Mutating a minibinder against a DUF6036 protein

The target is a DUF6036 domain-containing protein from Bacteroidota: MPNLFNIDFLEFLQLLDKHEVDYLLVGGYAVILHGYGRSTGDMDLWINKTTQNYNKLKLVYQDFGVPVFSIDDFESEKIDVWSIGIEPRKIEILTKVSGLSFNEAFKNRLFLNLENFKVPYIDFEDLIKNKLTSGRFKDLADIEQLKKLKEN

The starting design is a 90-residue minibinder: MTEEERAVAAAVRQALKAARRHGRTGPPKRIRTRVRRRPPSFENVSEDPYEVDVTIEDDEGTISFSVEVLPFTGRMGPAFAVRVALLSDR

Structure prediction before any mutation:
Amino acid sequence: MPNLFNIDFLEFLQLLDKHEVDYLLVGGYAVILHGYGRSTGDMDLWINKTTQNYNKLKLVYQDFGVPVFSIDDFESEKIDVWSIGIEPRKIEILTKVSGLSFNEAFKNRLFLNLENFKVPYIDFEDLIKNKLTSGRFKDLADIEQLKKLKEN
Amino acid sequence: MTEEERAVAAAVRQALKAARRHGRTGPPKRIRTRVRRRPPSFENVSEDPYEVDVTIEDDEGTISFSVEVLPFTGRMGPAFAVRVALLSDR
Repeated sequence: MPNLFNIDFLEFLQLLDKHEVDYLLVGGYAVILHGYGRSTGDMDLWINKTTQNYNKLKLVYQDFGVPVFSIDDFESEKIDVWSIGIEPRKIEILTKVSGLSFNEAFKNRLFLNLENFKVPYIDFEDLIKNKLTSGRFKDLADIEQLKKLKEN
Repeated sequence: MTEEERAVAAAVRQALKAARRHGRTGPPKRIRTRVRRRPPSFENVSEDPYEVDVTIEDDEGTISFSVEVLPFTGRMGPAFAVRVALLSDR
């Protein structure tokens, strides 16, 4: 586990836990957690789009030392991705994930246990549903590999 | 590369990722950018963000994003805070 997340990612995740932000780890890191051991670059975090959750996320950004976008931007129907960091490894904040609702996915969440806190991540079936809705070649390949691993 | 050039490059990279999230997974045929400057909306930042309109043309048509790129110096050194907003999806 110490090598899965770099130091900055671990600190951000710890702050999300400290401030009780409702979120799910999705994307490439979730694929790794379900057993497809490929490298990944960005850490994708699905954040519940509520005012209360924004206020908690704002505290995380302040503690982490990065600029905070406004509540108006967060609530906008046109903005659903925020990114912070330096290429090639960025923290990505999403408020929408194709094919899924946050509340239902959150009910299905799994946990990665770290020494001092837990990281909630997207369920296998929800991950498959998202990839079927959003992607083409690369997502279909991931689906095939994930299904093979699950059957074993 | 200048800061503006780095900001435009970051905006294009993020717009391409956003396009994939909106179902555009084929290769782009053409990418156009338009850069504007806007005052920051936050009191705690001293830099004006770059606002980069990114238009991606592919076999399915055109998808456009407004990408705000805010430079800052944080614990990781020089970095960008980026937000991506959908402008249009044909």

The binder's fourth strand pairs, backbone to backbone, with the target from Lys78 to Gly85. The binder's helix presents positive side chains to target Asp42, Glu87 and Glu92, while its third strand covers a nonpolar patch at target Val66 and Pro67. Every structure and outcome here is a computed view of the interface, and none is a laboratory measurement. All mutations are in the binder, and each mutant is built from and compared with the running best, initially the starting design.

1. Gly23, in a loop, has no steady target contact, and Phe80 pairs its backbone with target Gly85. In what direction, if any, do Gly23 to Tyr and Phe80 to Gln move predicted binding? Sharply downward. The mutant cannot be placed on the target with confidence, so no contacts explain the loss. Either mutation might disturb the binder's own fold.

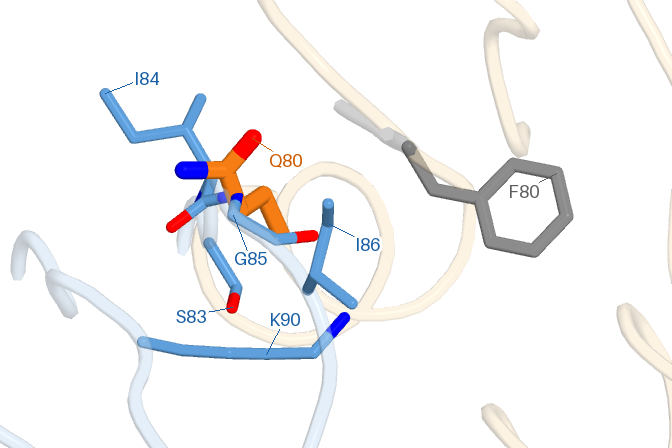
Phe80 to Gln overlaid on the earlier pose, with the old side chain gray, the new one orange, and target residues including Ile84, Gly85 and Ile86 blue. Here and below, any dashes link polar atoms that lie close in one sampled model; the text follows the consensus of the predictions, so the two can differ.

2. Leu86, on the fourth strand, shares a backbone hydrogen bond with target Lys78. What does Leu86 to Phe do to the modelled interaction? It tightens it, and this mutant becomes the running best. The local bond is unchanged, but binder Phe42 now rests on target Pro67, and binder Glu43 gains a salt bridge to target Lys58 and a backbone bond to Val68. The benefit may therefore be indirect.

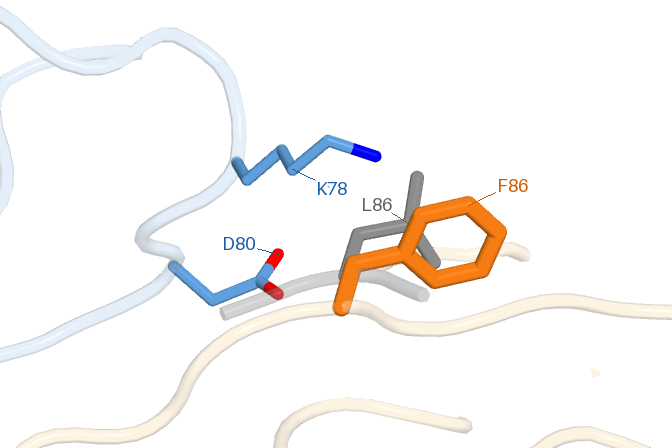
Leu86 to Phe beside target Lys78 and Asp80.

3. Arg83 forms a salt bridge with target Asp73 and lies against Ile79 and Trp82. Is it true that Arg83 to Lys leaves predicted binding about equal? No, the mutant is predicted to bind worse. Lysine keeps all these partners, so the contacts offer little explanation. Perhaps arginine's broad, flat tip suits an acid beside an aromatic ring better.

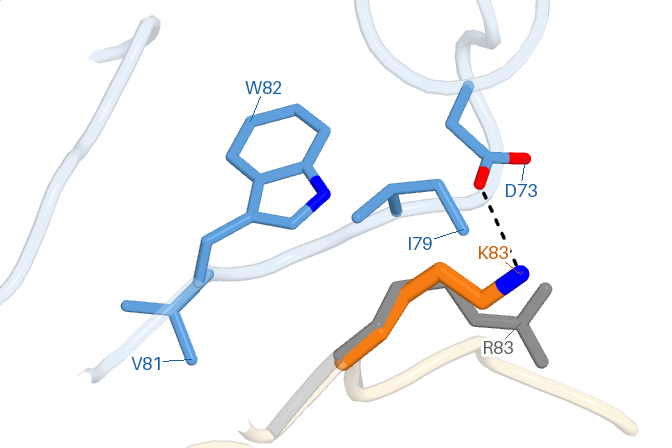
Arg83 to Lys among target Asp73, Ile79 and Trp82.

4. His22, on the helix, hydrogen-bonds to target Asp80, while Arg83 meets target Asp73, Ile79 and Trp82. Would a mutant with His22 to Arg and Arg83 to Pro be preferred? No, the running best is predicted to bind far better, and the mutant finds no reliable placement. Proline lacks an amide hydrogen and fits poorly in strands, making it the natural suspect, though this pair cannot prove it.

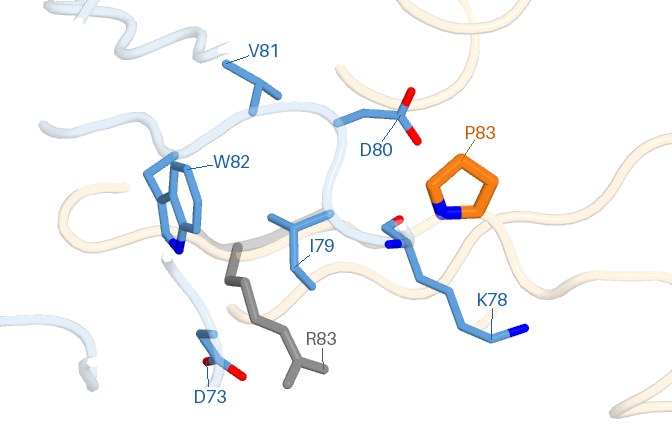
Arg83 to Pro overlaid on the earlier pose, near target Asp73, Ile79 and Trp82.

5. Gln14, on the helix, hydrogen-bonds to target Glu92, and Glu43, in a loop, holds target Lys58 and Val68. Do Gln14 to Glu and Glu43 to Pro make a stronger or weaker predicted binder? Neither; it is about on par, and the running best stays. Glu14 sits near the like charge of target Glu92 but gains a hydrogen bond to Ser83 and a salt bridge to Lys90. Pro43 lets go of the target, so a gain and a loss may be cancelling.

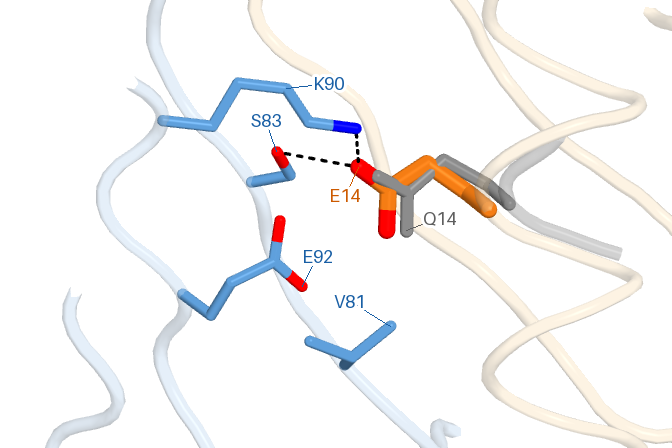
Gln14 to Glu near target Ser83, Lys90 and Glu92.

6. Leu70, on the third strand, covers target Pro67, and the loop residue Arg75 pairs with target Glu11 and leans on Phe64. Is predicted binding diminished by Leu70 to Glu with Arg75 to Asn? Yes, greatly, and no trustworthy complex emerges. Placing a charge on a nonpolar patch and removing a salt bridge are both plausible costs.

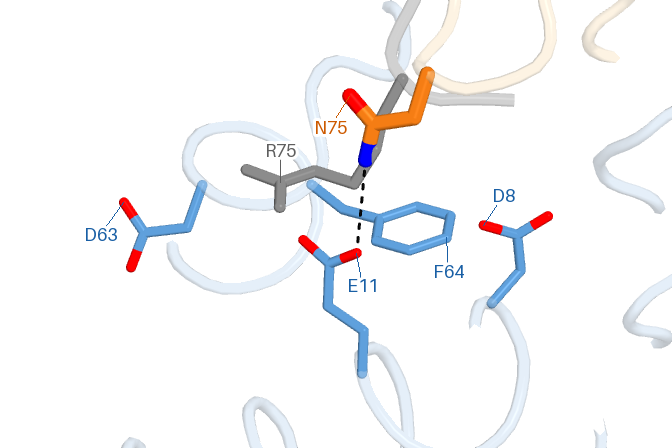
Arg75 to Asn with target Asp8, Glu11, Asp63 and Phe64.

7. Arg21 reaches from the helix to form a salt bridge with target Glu92. Which way, if any, does Arg21 to His move computed binding? Downward. Histidine only grazes the target around Leu94, and binder Glu43 also loses its bonds. A shorter, mostly neutral side chain probably cannot replace arginine at this acidic patch.

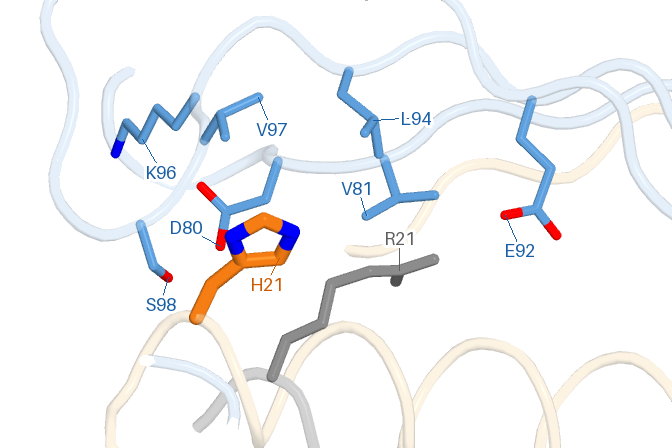
Arg21 to His near target Val81, Glu92 and Leu94.

8. Glu43 has its salt bridge to target Lys58 and its backbone bond to Val68. What does Glu43 to Pro alone do to the predicted interaction? It loosens it. Both links vanish, as fits a residue with neither a charge nor an amide hydrogen. This suggests that Glu14 compensates for the proline in mutant 5.

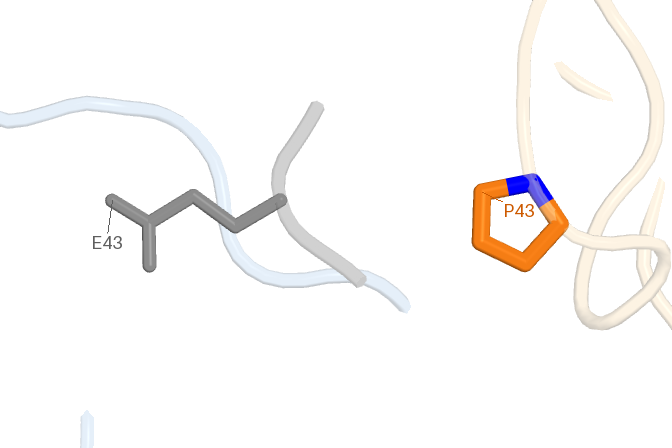
Glu43 to Pro, with the old binder overlaid on the new pose and no target residue near enough to draw.

9. Phe65, on the third strand, only brushes target Asp80. Is it true that Phe65 to Ala leaves modelled binding about the same? No, the mutant is predicted to bind worse. Alanine makes no steady target contact, but so small a change at the interface hardly explains the result. The ring may instead support the binder's fold.

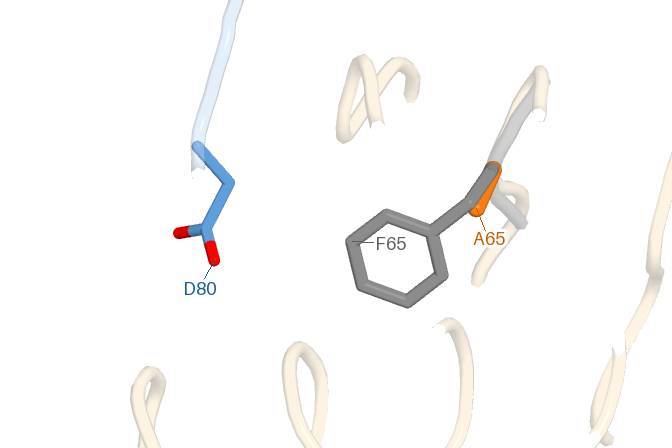
Phe65 to Ala with target Asp80.

10. Phe72 covers target Val66 and Pro67, and Arg83 engages target Asp73, Ile79 and Trp82. Would Phe72 to Ile with Arg83 to Asn be preferred? No, the running best is expected to bind better. Ile72 reaches only Pro67, while Asn83 keeps Trp82, loses Ile79 and trades the salt bridge for a hydrogen bond. Reduced reach at either position could be responsible.

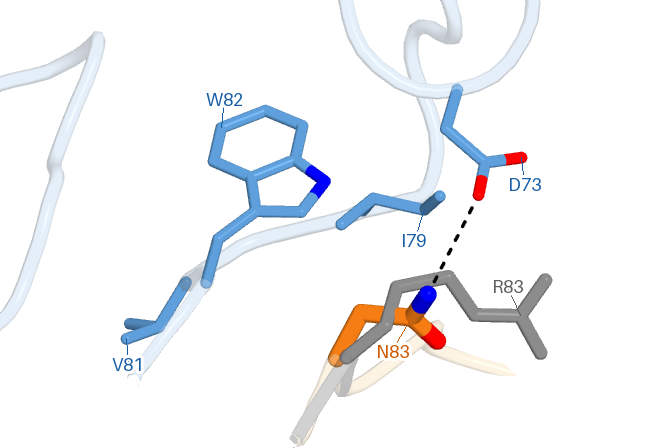
Arg83 to Asn among target Asp73, Ile79 and Trp82.

11. Ala81, on the fourth strand, sits against target Pro67. Does Ala81 to Tyr give a stronger or weaker predicted binder? Weaker. The ring keeps Pro67 and adds target Tyr61, Trp82 and Ile84, while binder Val84 stops resting on target Asp80. More contact need not mean a better fit, and the bulk probably strains the paired strands.

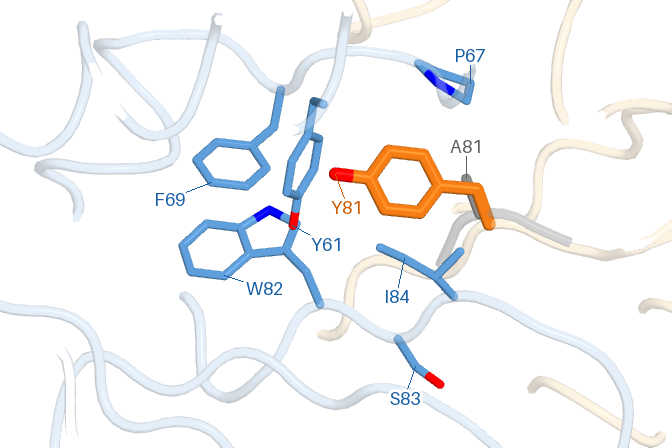
Ala81 to Tyr among target Tyr61, Pro67, Trp82 and Ile84.

12. Gln14 and His22 hydrogen-bond to target Glu92 and Asp80, respectively. Is predicted binding diminished by Gln14 to Glu with His22 to Arg? No, it is greatly enhanced, and this mutant becomes the running best. Glu14 again engages target Ser83 and Lys90, and Arg22 forms a salt bridge with Asp80, despite like charges at target Glu92 and Lys96. Both new charge pairs may help, though neither is tested alone. The result also points to proline as the trouble in mutant 4.

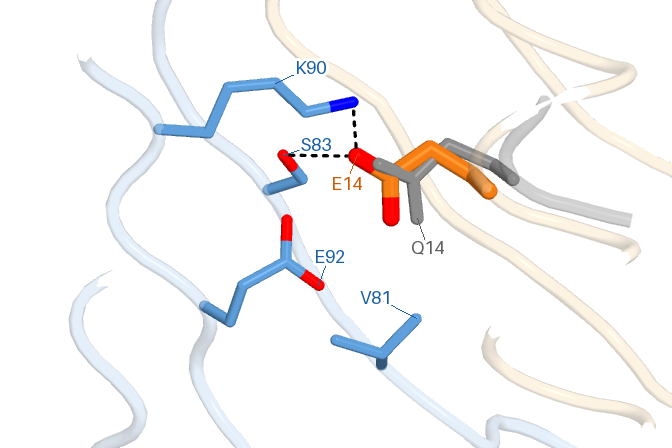
Gln14 to Glu with target Val81, Ser83, Lys90 and Glu92.

13. Val82 pairs its backbone with target Ser83, and Val84 with target Asp80 and Val81. In what direction, if any, do Val82 to Tyr and Val84 to Leu move expected binding? Downward. The backbone bonds survive, Tyr82 lies against target Ser83 and Lys90, and Leu84 against Asp80 and Val81. The contacts give no clear cause, although valine's strong preference for strands may matter.

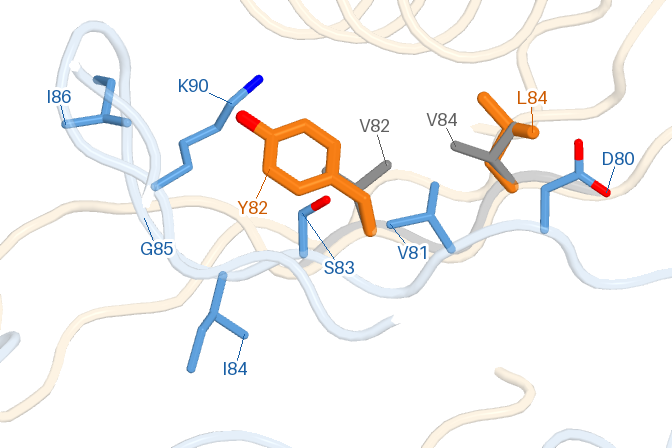
Val82 to Tyr and Val84 to Leu along target Asp80, Val81, Ser83 and Lys90.

14. Ala81 touches target Pro67, and Val84 bonds to the backbone of target Asp80 and Val81. What do Ala81 to Leu and Val84 to Trp do to the modelled interaction? They loosen it greatly. Leu81 adds target Val66 and Ile84, but Trp84, while still touching Val81, loses the backbone bonds. Binder Glu14 and Arg21 shed contacts too. Bulk at either position may pry the strands apart.

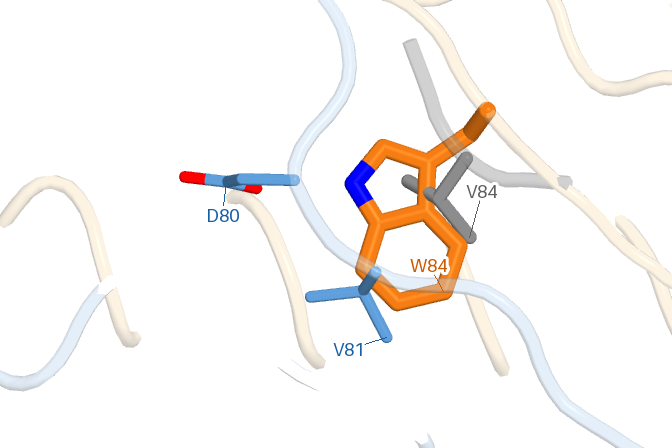
Val84 to Trp beside target Asp80 and Val81.

15. Glu43 holds target Lys58 and Val68, while Pro78, on the fourth strand, just skims target Ile86. Is it true that Glu43 to Val with Pro78 to Arg leaves predicted binding about equal? No, this mutant is predicted to bind better and becomes the running best. Val43 gives up the salt bridge, keeps the backbone bond and meets target Ser70. Binder Phe42 and Val45 settle onto target Val68 and Pro67, and Arg78 still only skims Ile86. Closer loop packing may explain the gain, but either mutation could contribute.

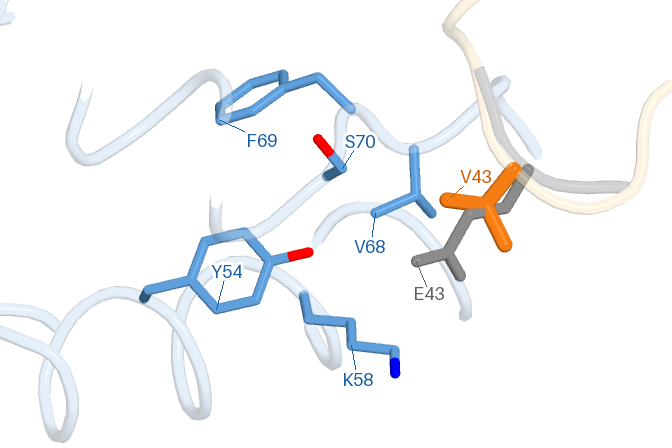
Glu43 to Val near target Lys58, Val68 and Ser70.

16. Arg20, on the helix, lies against target Arg136. Does Arg20 to Asp make a stronger or weaker predicted binder? Neither; it is about level, so the running best stays. Aspartate forms no steady contact despite the opposite charge on offer, which suggests that this position contributes little.

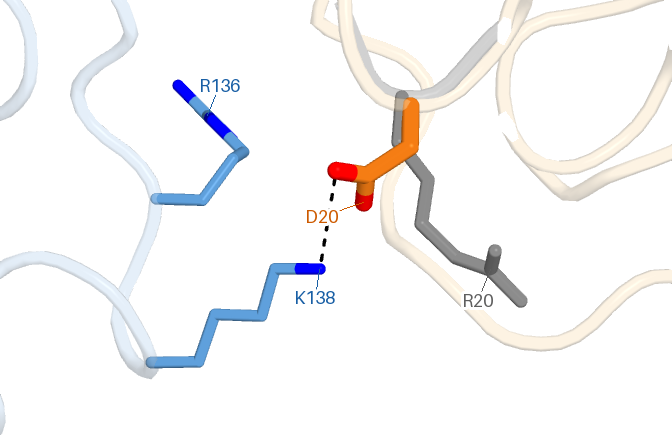
Arg20 to Asp with target Arg136 and Lys138.

17. Arg21 now forms salt bridges with target Asp44 and Glu92 and rests on Leu94, while Ala79 touches target Gly85. Is computed binding diminished by Arg21 to Ala with Ala79 to Met? Yes. Met79 adds target Ile86, but Ala21 loses the bridges and scarcely reaches the target. Losing arginine is the likelier cause, given mutant 7, though methionine is not cleared.

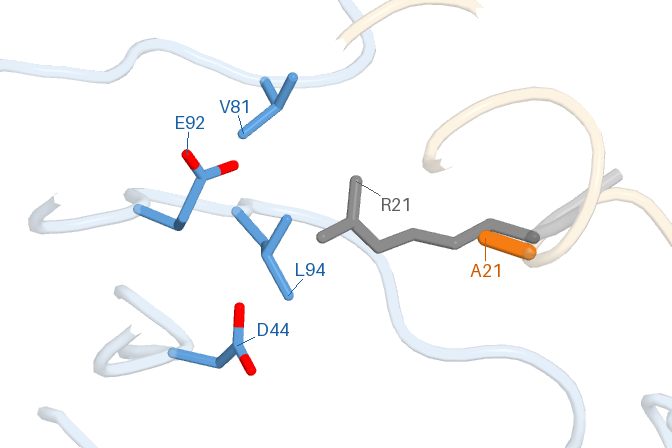
Arg21 to Ala near target Asp44, Glu92 and Leu94.

18. Ala81 sits on target Pro67, and Phe86 pairs its backbone with target Lys78. Would Ala81 to Gln with Phe86 to Tyr be preferred? No, the running best is predicted to bind better. Gln81 hydrogen-bonds to the Pro67 backbone and touches target Ile84, while Tyr86 keeps the Lys78 bond. Crowding at position 81 would fit mutants 11 and 14, but tyrosine may share the cost.

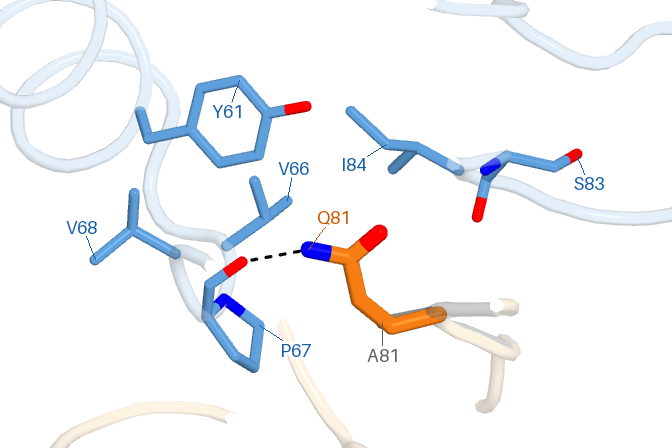
Ala81 to Gln among target Tyr61, Pro67 and Ile84.

The best design overall is mutant 15, which carries Gln14 to Glu, His22 to Arg, Glu43 to Val, Pro78 to Arg and Leu86 to Phe. Its interface is confidently modelled, and it is predicted to bind far better than the starting design.

Its sequence is: MTEEERAVAAAVREALKAARRRGRTGPPKRIRTRVRRRPPSFVNVSEDPYEVDVTIEDDEGTISFSVEVLPFTGRMGRAFAVRVAFLSDR

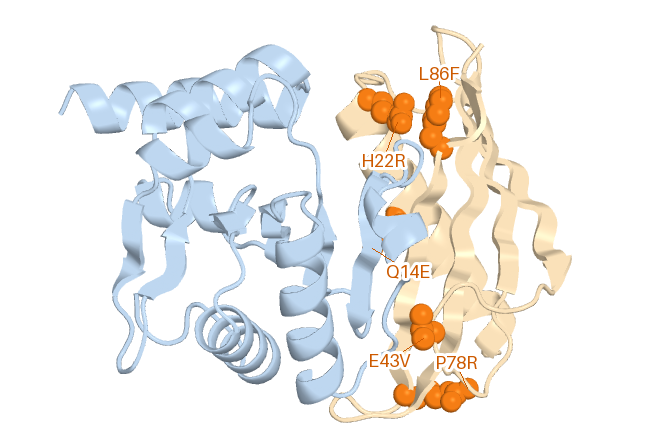
The final complex, with the target pale blue, the binder pale orange and the side chains that differ from the start as orange spheres.

What, then, does this target want? The predictions favor a binder strand whose backbone at positions 80, 82, 84 and 86 pairs with the target from Lys78 to Gly85. Along that strand they favor small Ala81 against target Pro67, Arg83 reaching target Asp73 and Trp82, and Phe over Leu at 86. Valines at 82 and 84 also look preferable, though they are changed only in double mutants.

On the binder's helix, the predictions favor matched charges: Arg21 facing target Asp44 and Glu92, and Glu14 and Arg22, taken together, facing target Lys90 and Asp80. Around target Pro67 they favor nonpolar cover, supplied here by binder Phe42, Val45, Leu70 and Phe72, with a residue at 43 that keeps its backbone bond to target Val68. They disfavor proline at 43 and probably at 83, extra bulk at 81, shorter side chains at 21 and 83, and trimming binder Phe65 to alanine merely because it hardly meets the target.